# A nanobody against ribosomal protein L18e

An isoleucine on a helix of L18e offers a nonpolar foothold amid charged side chains, and the starting nanobody lays its CDR2 loop across it. The target is 50S ribosomal protein L18e from a Candidatus Bathyarchaeota archaeon. Nothing here has been assayed: all structures and effects on binding are model predictions.

Target sequence: MSRSPELRSRAARKVLLAVEESAKHSRFWKSVEEILSKSRSRRAEVNIGKIARLTKPGDKIVVPGKVLGGGSIKHAVTVAALSFSSTALNKLRAAGCNVMQIDEFAKVEPKGSGVKIIV

Starting nanobody: QVQLQESGGGLVQAGGSLRLSCAASERTFSIEVMGWFRQGPGKEREFAAAILLGYGITYYADSVKGRFTISRDNDKNTVYLQMNSLKPDDTAVYYCAATEAPVQGDEIRPSDFDYWGQGTQVTVSS

Modelled complex:
């Protein structure tokens, strides 16, 4: 049986509330907020291969959705997302990446200066 | 390879309106962002507007916010720039641009875009 909708809703609400606060003062976080407010079927699903092609070592990125394990990455980036597949986590950790939830990242980078959105 | 074709430029009096169009070639690839840049006489090419094609989320330079509206068609192959309340300072060559690269909300620069149209002249007389 899947977990109750309230538990999943509570986690998603926590992320959205943090992003909403940051969006008051950040065009970057406003963009993230708008994407996260779309229906669940339109949220991003991004393979690590795409992250690798579109980033350089040391980049910070937000995926407003799920990171999937397809492809490979050989350089370290900071990646924030709603969720990560177990394969994606393993590959990101092996490359030395920092992996975060979006609400945690919003506290560290409240303006999102220099941060990229990958969808 | 993506090819971009602009149309809709021309001469207009201050306070008037123009609508620019940009069609992308039909190719199998992952274009995520389309937008418009402009280059006035003696100036560097600067950002005007962009749209995240999959989500319809729009970005505007402060100088055009409230006057320009970027939109897309249902097939996501064509974007439009509706330009209202035009001023002589809006006179420029307008370039359509496209990229699969990530979106940055704090700064959008010409170097962030991979594909460019040839440009269309917009002239706003006083």
């Amino acid at each position: 049986m899947s977990r109750s909708p309230e538990l999943r809703s509570r986690a998603a609400r926590k992320v959205l509330l943090a992003v909403e606060e940051s969006a008051k003062h950040s065009r970057f976080w406003k963009s993230v907020e708008e994407i996260l407010s779309k229906s669940r079927s339109r949220r991003a699903e991004v393979n690590i291969g795409k992250i690798a092609r579109l980033t350089k070592p040391g980049d910070k990125i937000v995926v407003p959705g799920k990171v999937l394990g397809g492809g490979s990455i050989k350089h370290a980036v900071t990646v924030a997302a709603l969720s990560f597949s177990s394969t994606a986590l393993n590959k990101l950790r092996a490359a030395g990446c920092n992996v975060m939830q979006i609400d945690e990242f919003a506290k560290v980078e409240p303006k999102g200066s220099g941060v990229k959105i990958i969808v | 390879q993506v090819q971009l074709q602009e149309s809709g430029g021309g001469l207009v009096q201050a306070g008037g309106s123009l609508r620019l169009s940009c069609a992308a070639s039909e190719r199998t690839f992952s274009i995520e962002v389309m937008g418009w840049f402009r280059q006035g006489p003696g100036k560097e090419r600067e950002f005007a507007a962009a749209i995240l094609l999959g989500y319809g989320i729009t970005y505007y330079a402060d100088s055009v916010k409230g006057r320009f509206t970027i939109s897309r068609d249902n097939d996501k192959n064509t974007v439009y720039l509706q330009m209202n309340s035009l001023k002589p300072d809006d006179t420029a060559v307008y370039y359509c641009a496209a990229t699969e690269a990530p979106v940055q909300g704090d700064e959008i620069r010409p170097s962030d875009f991979d594909y460019w149209g040839q440009g269309t002249q917009v002239t706003v007389s006083s």

Numbering runs sequentially along each chain, not by an antibody scheme. The isoleucine is target I35. The binder's CDR3 reaches the target strand K116–I118, while its E32 and E100 form salt bridges with target K50 and R53. Each step mutates the binder and is compared with the best design so far.

## Step 1: D106S

D106 in CDR3 rests against target S113. Weaker binding is computed for D106S, and the mutation is dropped. No reliable pose emerges, though losing an acid may be costly beside so basic a target.

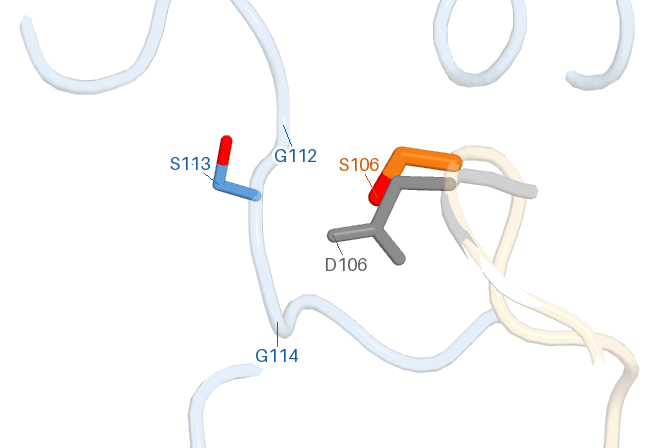
D106S near target G112, S113 and G114, with the old side chain gray, the new one orange and target residues blue. These views use one predicted model apiece and draw its polar contacts as dashes; only those that persist from model to model count as bonds in the text.

## Step 2: P102R and Q104L

In CDR3, P102 packs against target L54, K116 and I118, while Q104 grazes V115 and K116. The pair leaves the binder's predicted hold looser and is discarded. The pose is uncertain; arginine may suit this nonpolar, lysine-flanked patch poorly, but neither mutation is tested alone.

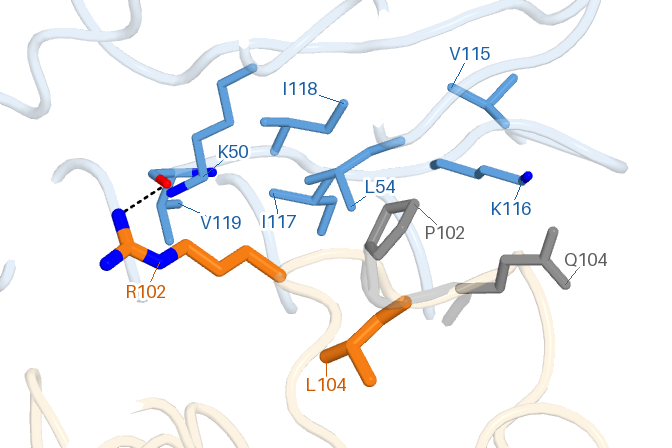
P102R and Q104L with target K50, L54 and V115–V119.

## Step 3: V103P

V103 in CDR3 makes a backbone hydrogen bond with target I117. Once V103P is introduced, predicted binding is neither tighter nor weaker, so valine stays. Proline, which lacks an amide hydrogen, makes no lasting contact. Binder P102 trades target I118 for V119 and binder I57 gains K38, perhaps compensating.

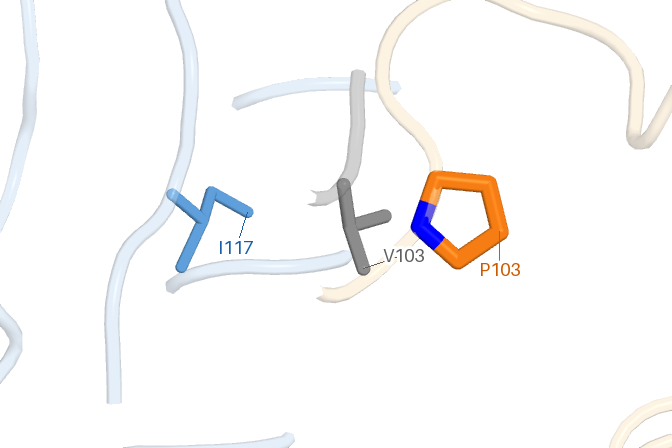
V103P beside target I117.

## Step 4: T58D and V103S

T58 in CDR2 brushes target R27, and V103 has its backbone bond to I117. The calculation gives weaker binding for the pair, which is set aside. Without a dependable pose, the loss cannot be traced to either mutation.

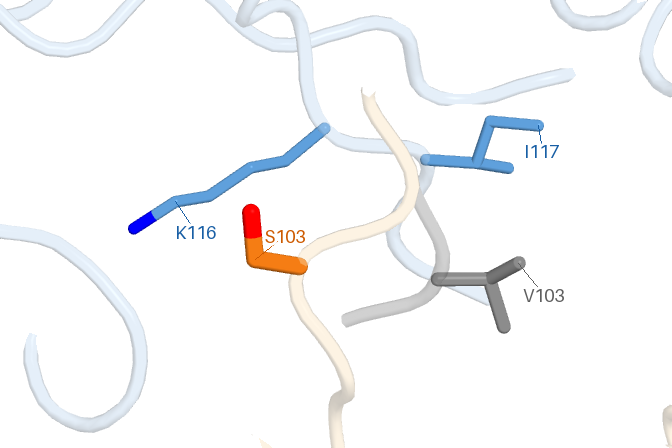
V103S, laid onto the earlier design's pose, with target K116 and I117.

## Step 5: P102L

P102 lies against target L54, K116 and I118. P102L makes the modelled hold much tighter and yields the best design so far. L102 packs against target I117 and takes over the backbone hydrogen bond to it. Binder V103 now rests on G114 and K116, and binder Q104 on R27. Replacing proline frees an amide hydrogen and relaxes the backbone, which probably lets CDR3 pair better with the strand.

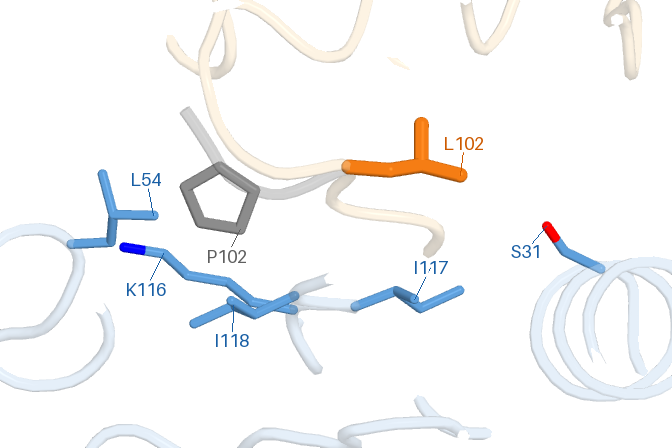
P102L with target S31, L54, K116, I117 and I118.

## Step 6: V103I and G105D

V103 packs against target G114 and K116, and G105 in CDR3 skims S113 and G114. With both mutations, the nanobody is predicted to bind far more weakly, and neither is kept. I103 only grazes target V115 and K116, D105 hardly reaches R27, and binder Q104 loses its packing on R27. The added bulk may displace the loop.

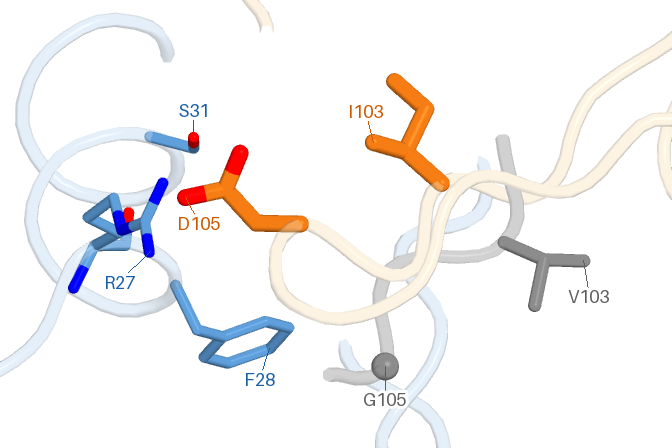
G105D and V103I with target R27, F28 and S31, the old binder laid onto the new pose.

## Step 7: G105N

G105 lightly touches target S113 and G114. Computed binding is weaker for G105N, so glycine stays. N105 gains a hydrogen bond to the backbone of target G114, so the contacts do not explain the loss; glycine's flexibility may matter.

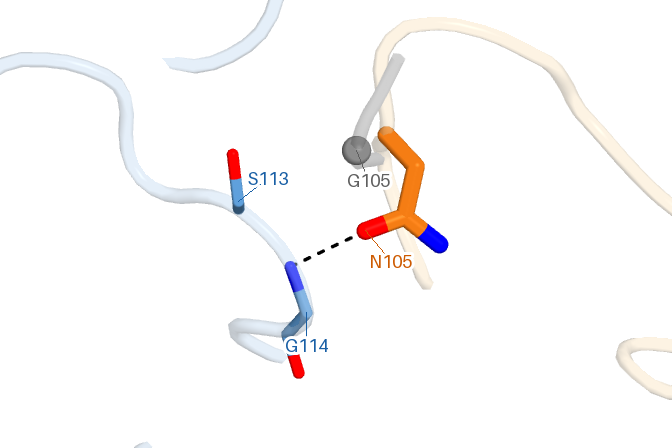
G105N beside target S113 and G114.

## Step 8: I57D

I57 in CDR2 lies across target E34, I35 and K38. I57D leaves the predicted grip far looser and is rejected. No trustworthy pose is found. Aspartate presumably forfeits nonpolar packing while bringing a like charge toward target E34.

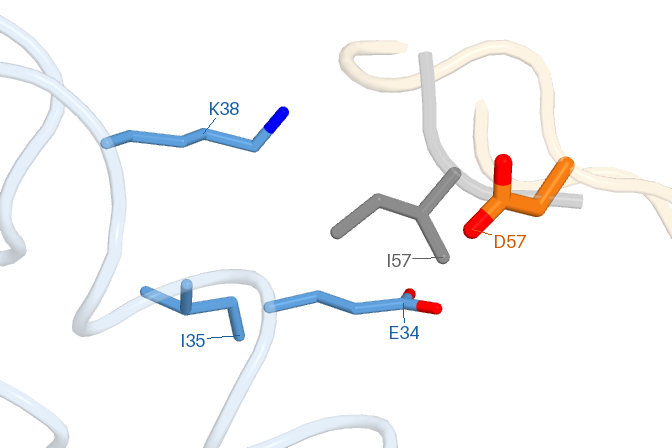
I57D with target E34, I35 and K38.

## Step 9: E32I

E32 in CDR1 forms a salt bridge with target K50 and packs against V119. With E32I, the nanobody becomes a weaker binder in the model, so glutamate remains. Isoleucine keeps the V119 contact but cannot pair with lysine, and binder Q104 slips off target R27. Either loss may contribute.

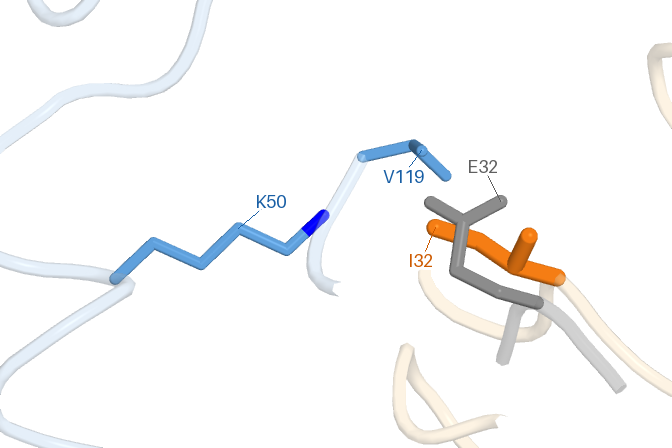
E32I with target K50 and V119.

## Step 10: G54S and G105R

G54 in CDR2 has no persistent contact by now, and G105 skims target S113 and G114. Essentially unaltered binding is computed for the pair, which is not adopted. S54 stays free, while R105 brushes target R27, S113 and G114. Binder Q104 exchanges its R27 packing for a backbone bond with G114, perhaps offsetting the loss of the salt bridge from binder E32 to target K50.

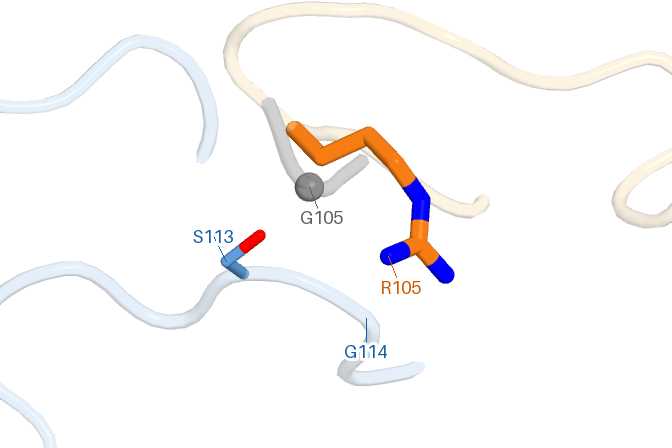
G105R beside target S113 and G114.

## Step 11: Q104I and G105N

Q104 packs against target R27 and F28, and G105 lies lightly on S113 and G114. These mutations tighten the predicted hold, and both are carried forward. I104 covers the same two residues, while N105 bonds to the target's G114 backbone. Since G105N alone is unfavorable, the gain probably comes from isoleucine, alone or in concert with asparagine. Its hydrocarbon suits a phenyl ring and the aliphatic stem of arginine.

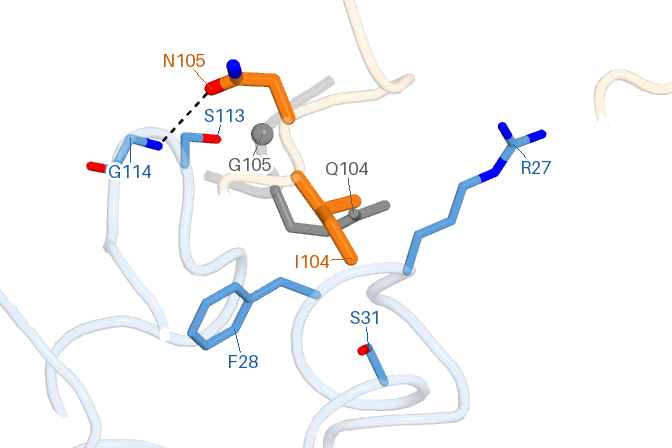
Q104I and G105N with target R27, F28, S31, S113 and G114.

## Step 12: S30N

S30 in CDR1 just reaches target R53. After S30N, the nanobody is expected to bind about as tightly as before, and serine is retained. N30 makes the same glancing contact, suggesting a peripheral position.

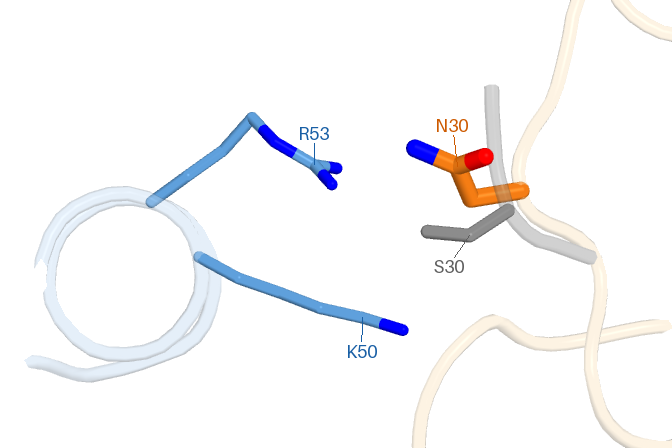
S30N near target K50 and R53.

## Step 13: I57Y and A101G

I57 packs against target E34, I35 and K38, while A101 in CDR3 grazes L54, I117 and I118. Much weaker binding is computed for the pair, and it is dropped. The pose is unresolved. Tyrosine may crowd the helix or glycine may slacken CDR3; this step cannot separate the two.

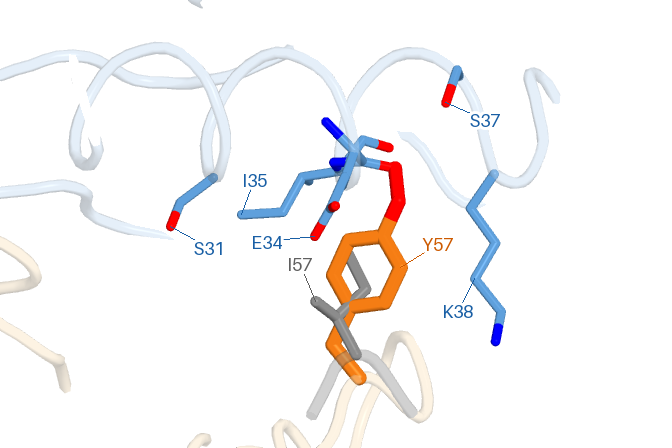
I57Y with target S31, E34, I35, S37 and K38.

## Step 14: I104N

I104 covers target R27 and F28. I104N loosens the modelled hold greatly, so isoleucine stays. N104 still touches target F28 and adds a backbone bond with V115, but loses R27. As with glutamine, a polar amide seems to serve this patch less well than hydrocarbon.

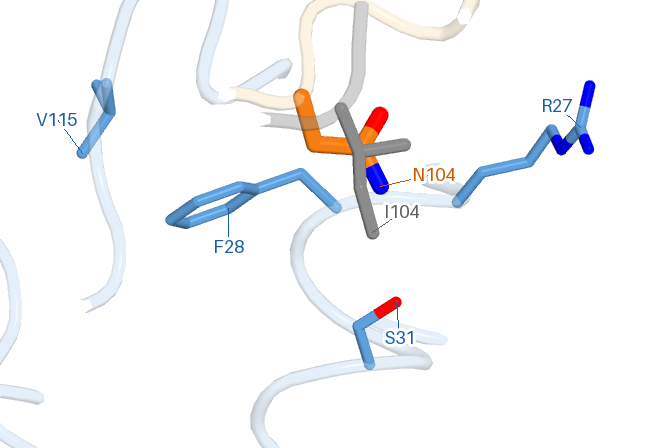
I104N with target R27, F28, S31 and V115.

## Step 15: Y55W and A101W

Y55 in CDR2 packs against target I35, S39 and V119 and hydrogen-bonds to the A44 backbone; A101 brushes L54, I117 and I118. Once both tryptophans are introduced, predicted binding is far weaker, and neither is retained. No credible pose results. Either large ring could be too bulky for its place.

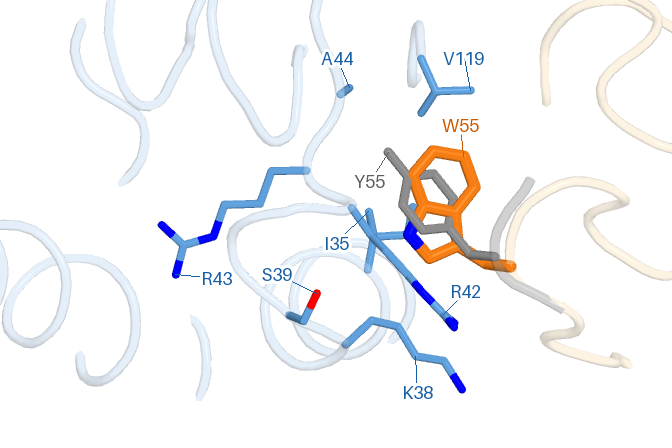
Y55W with target I35, K38, S39, R42–A44 and V119.

## Step 16: L52W

L52 in CDR2 touches target I35. Tighter binding is computed for L52W, which joins the best design so far. W52 spans target I35, I117 and V119, while binder L102 gives up its packing on I117 but keeps the backbone bond. The broad indole probably helps by covering the nonpolar surface between helix and strand.

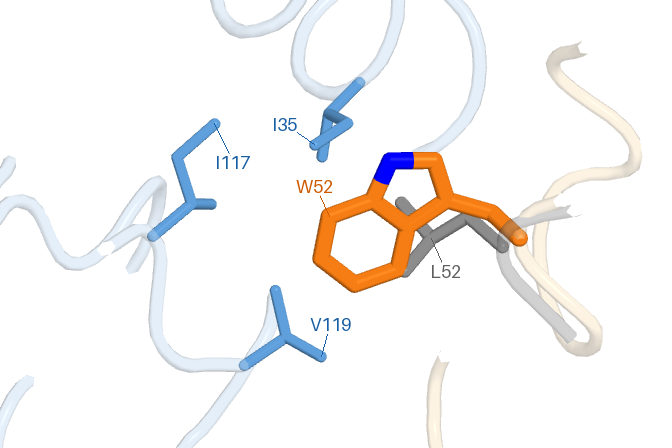
L52W with target I35, I117 and V119.

## Step 17: Y55K

Y55 now rests on target I35, K38 and V119. Y55K leaves the expected hold far looser and is rejected. The pose cannot be trusted, but lysine plausibly sacrifices aromatic packing and puts positive charge near target K38.

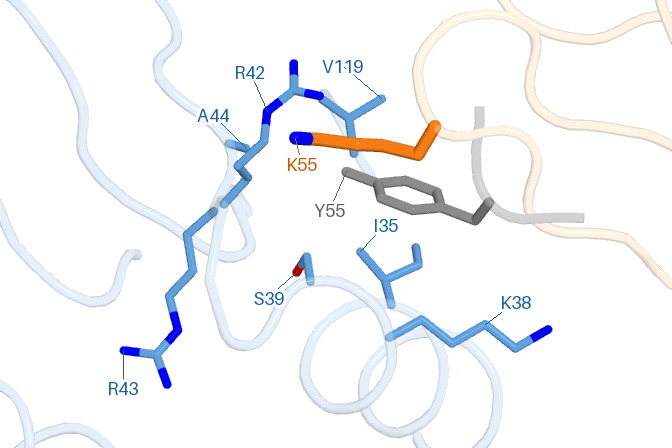
Y55K with target I35, K38, S39, R42–A44 and V119.

## Step 18: I57S

I57 still lies across target E34, I35 and K38. With I57S, the nanobody becomes a much weaker binder in the prediction, so isoleucine stays. S57 hydrogen-bonds to target E34, and binder Y55 gains contact with S39. As with aspartate, losing the branched hydrocarbon is the likely cost, and an exposed hydrogen bond apparently cannot repay it.

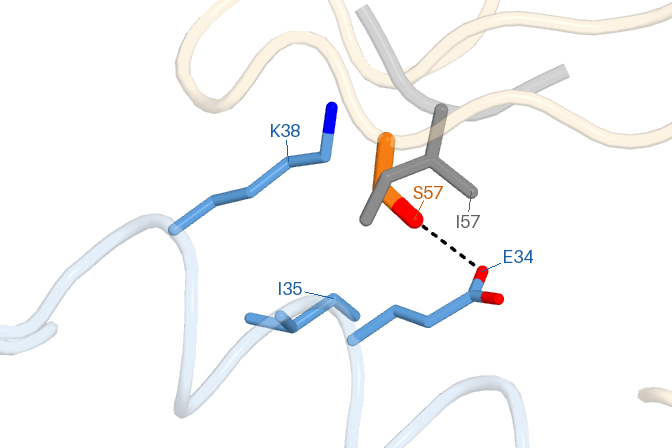
I57S with target E34, I35 and K38.

## The resulting design

The best design overall comes from step 16 and carries L52W, P102L, Q104I and G105N. Its interface is modelled with confidence, and it is predicted to bind far more tightly than the starting nanobody.

Final sequence: QVQLQESGGGLVQAGGSLRLSCAASERTFSIEVMGWFRQGPGKEREFAAAIWLGYGITYYADSVKGRFTISRDNDKNTVYLQMNSLKPDDTAVYYCAATEALVINDEIRPSDFDYWGQGTQVTVSS

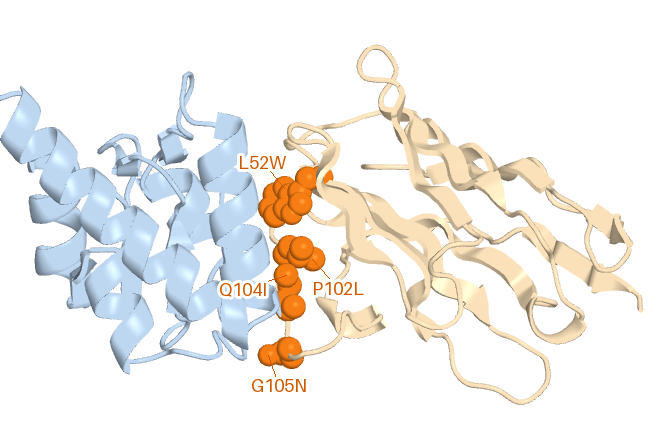
The final complex, with the target pale blue, the binder pale orange and side chains that differ from the start as orange spheres.

## What this target wants from a binder

The predictions favor nonpolar cover around target I35. In CDR2, this means a broad aromatic at 52 that also reaches I117 and V119, tyrosine at 55, and a branched aliphatic side chain at 57.

In CDR3, they favor leucine over proline at 102, with its backbone bonded to target I117, and isoleucine at 104 against R27 and F28. Binder V103 rests on G114 and K116. N105 bonds to the target's G114 backbone, but is favored only in the company of I104.

Around this core, the favored design keeps binder E32 and E100 opposite target K50 and R53, Y59 hydrogen-bonded to S31, and aspartate at 106. The predictions argue against lysine at 55, small polar or acidic residues at 57, and amides at 104. Above all, they disfavor trading nonpolar packing for an extra hydrogen bond.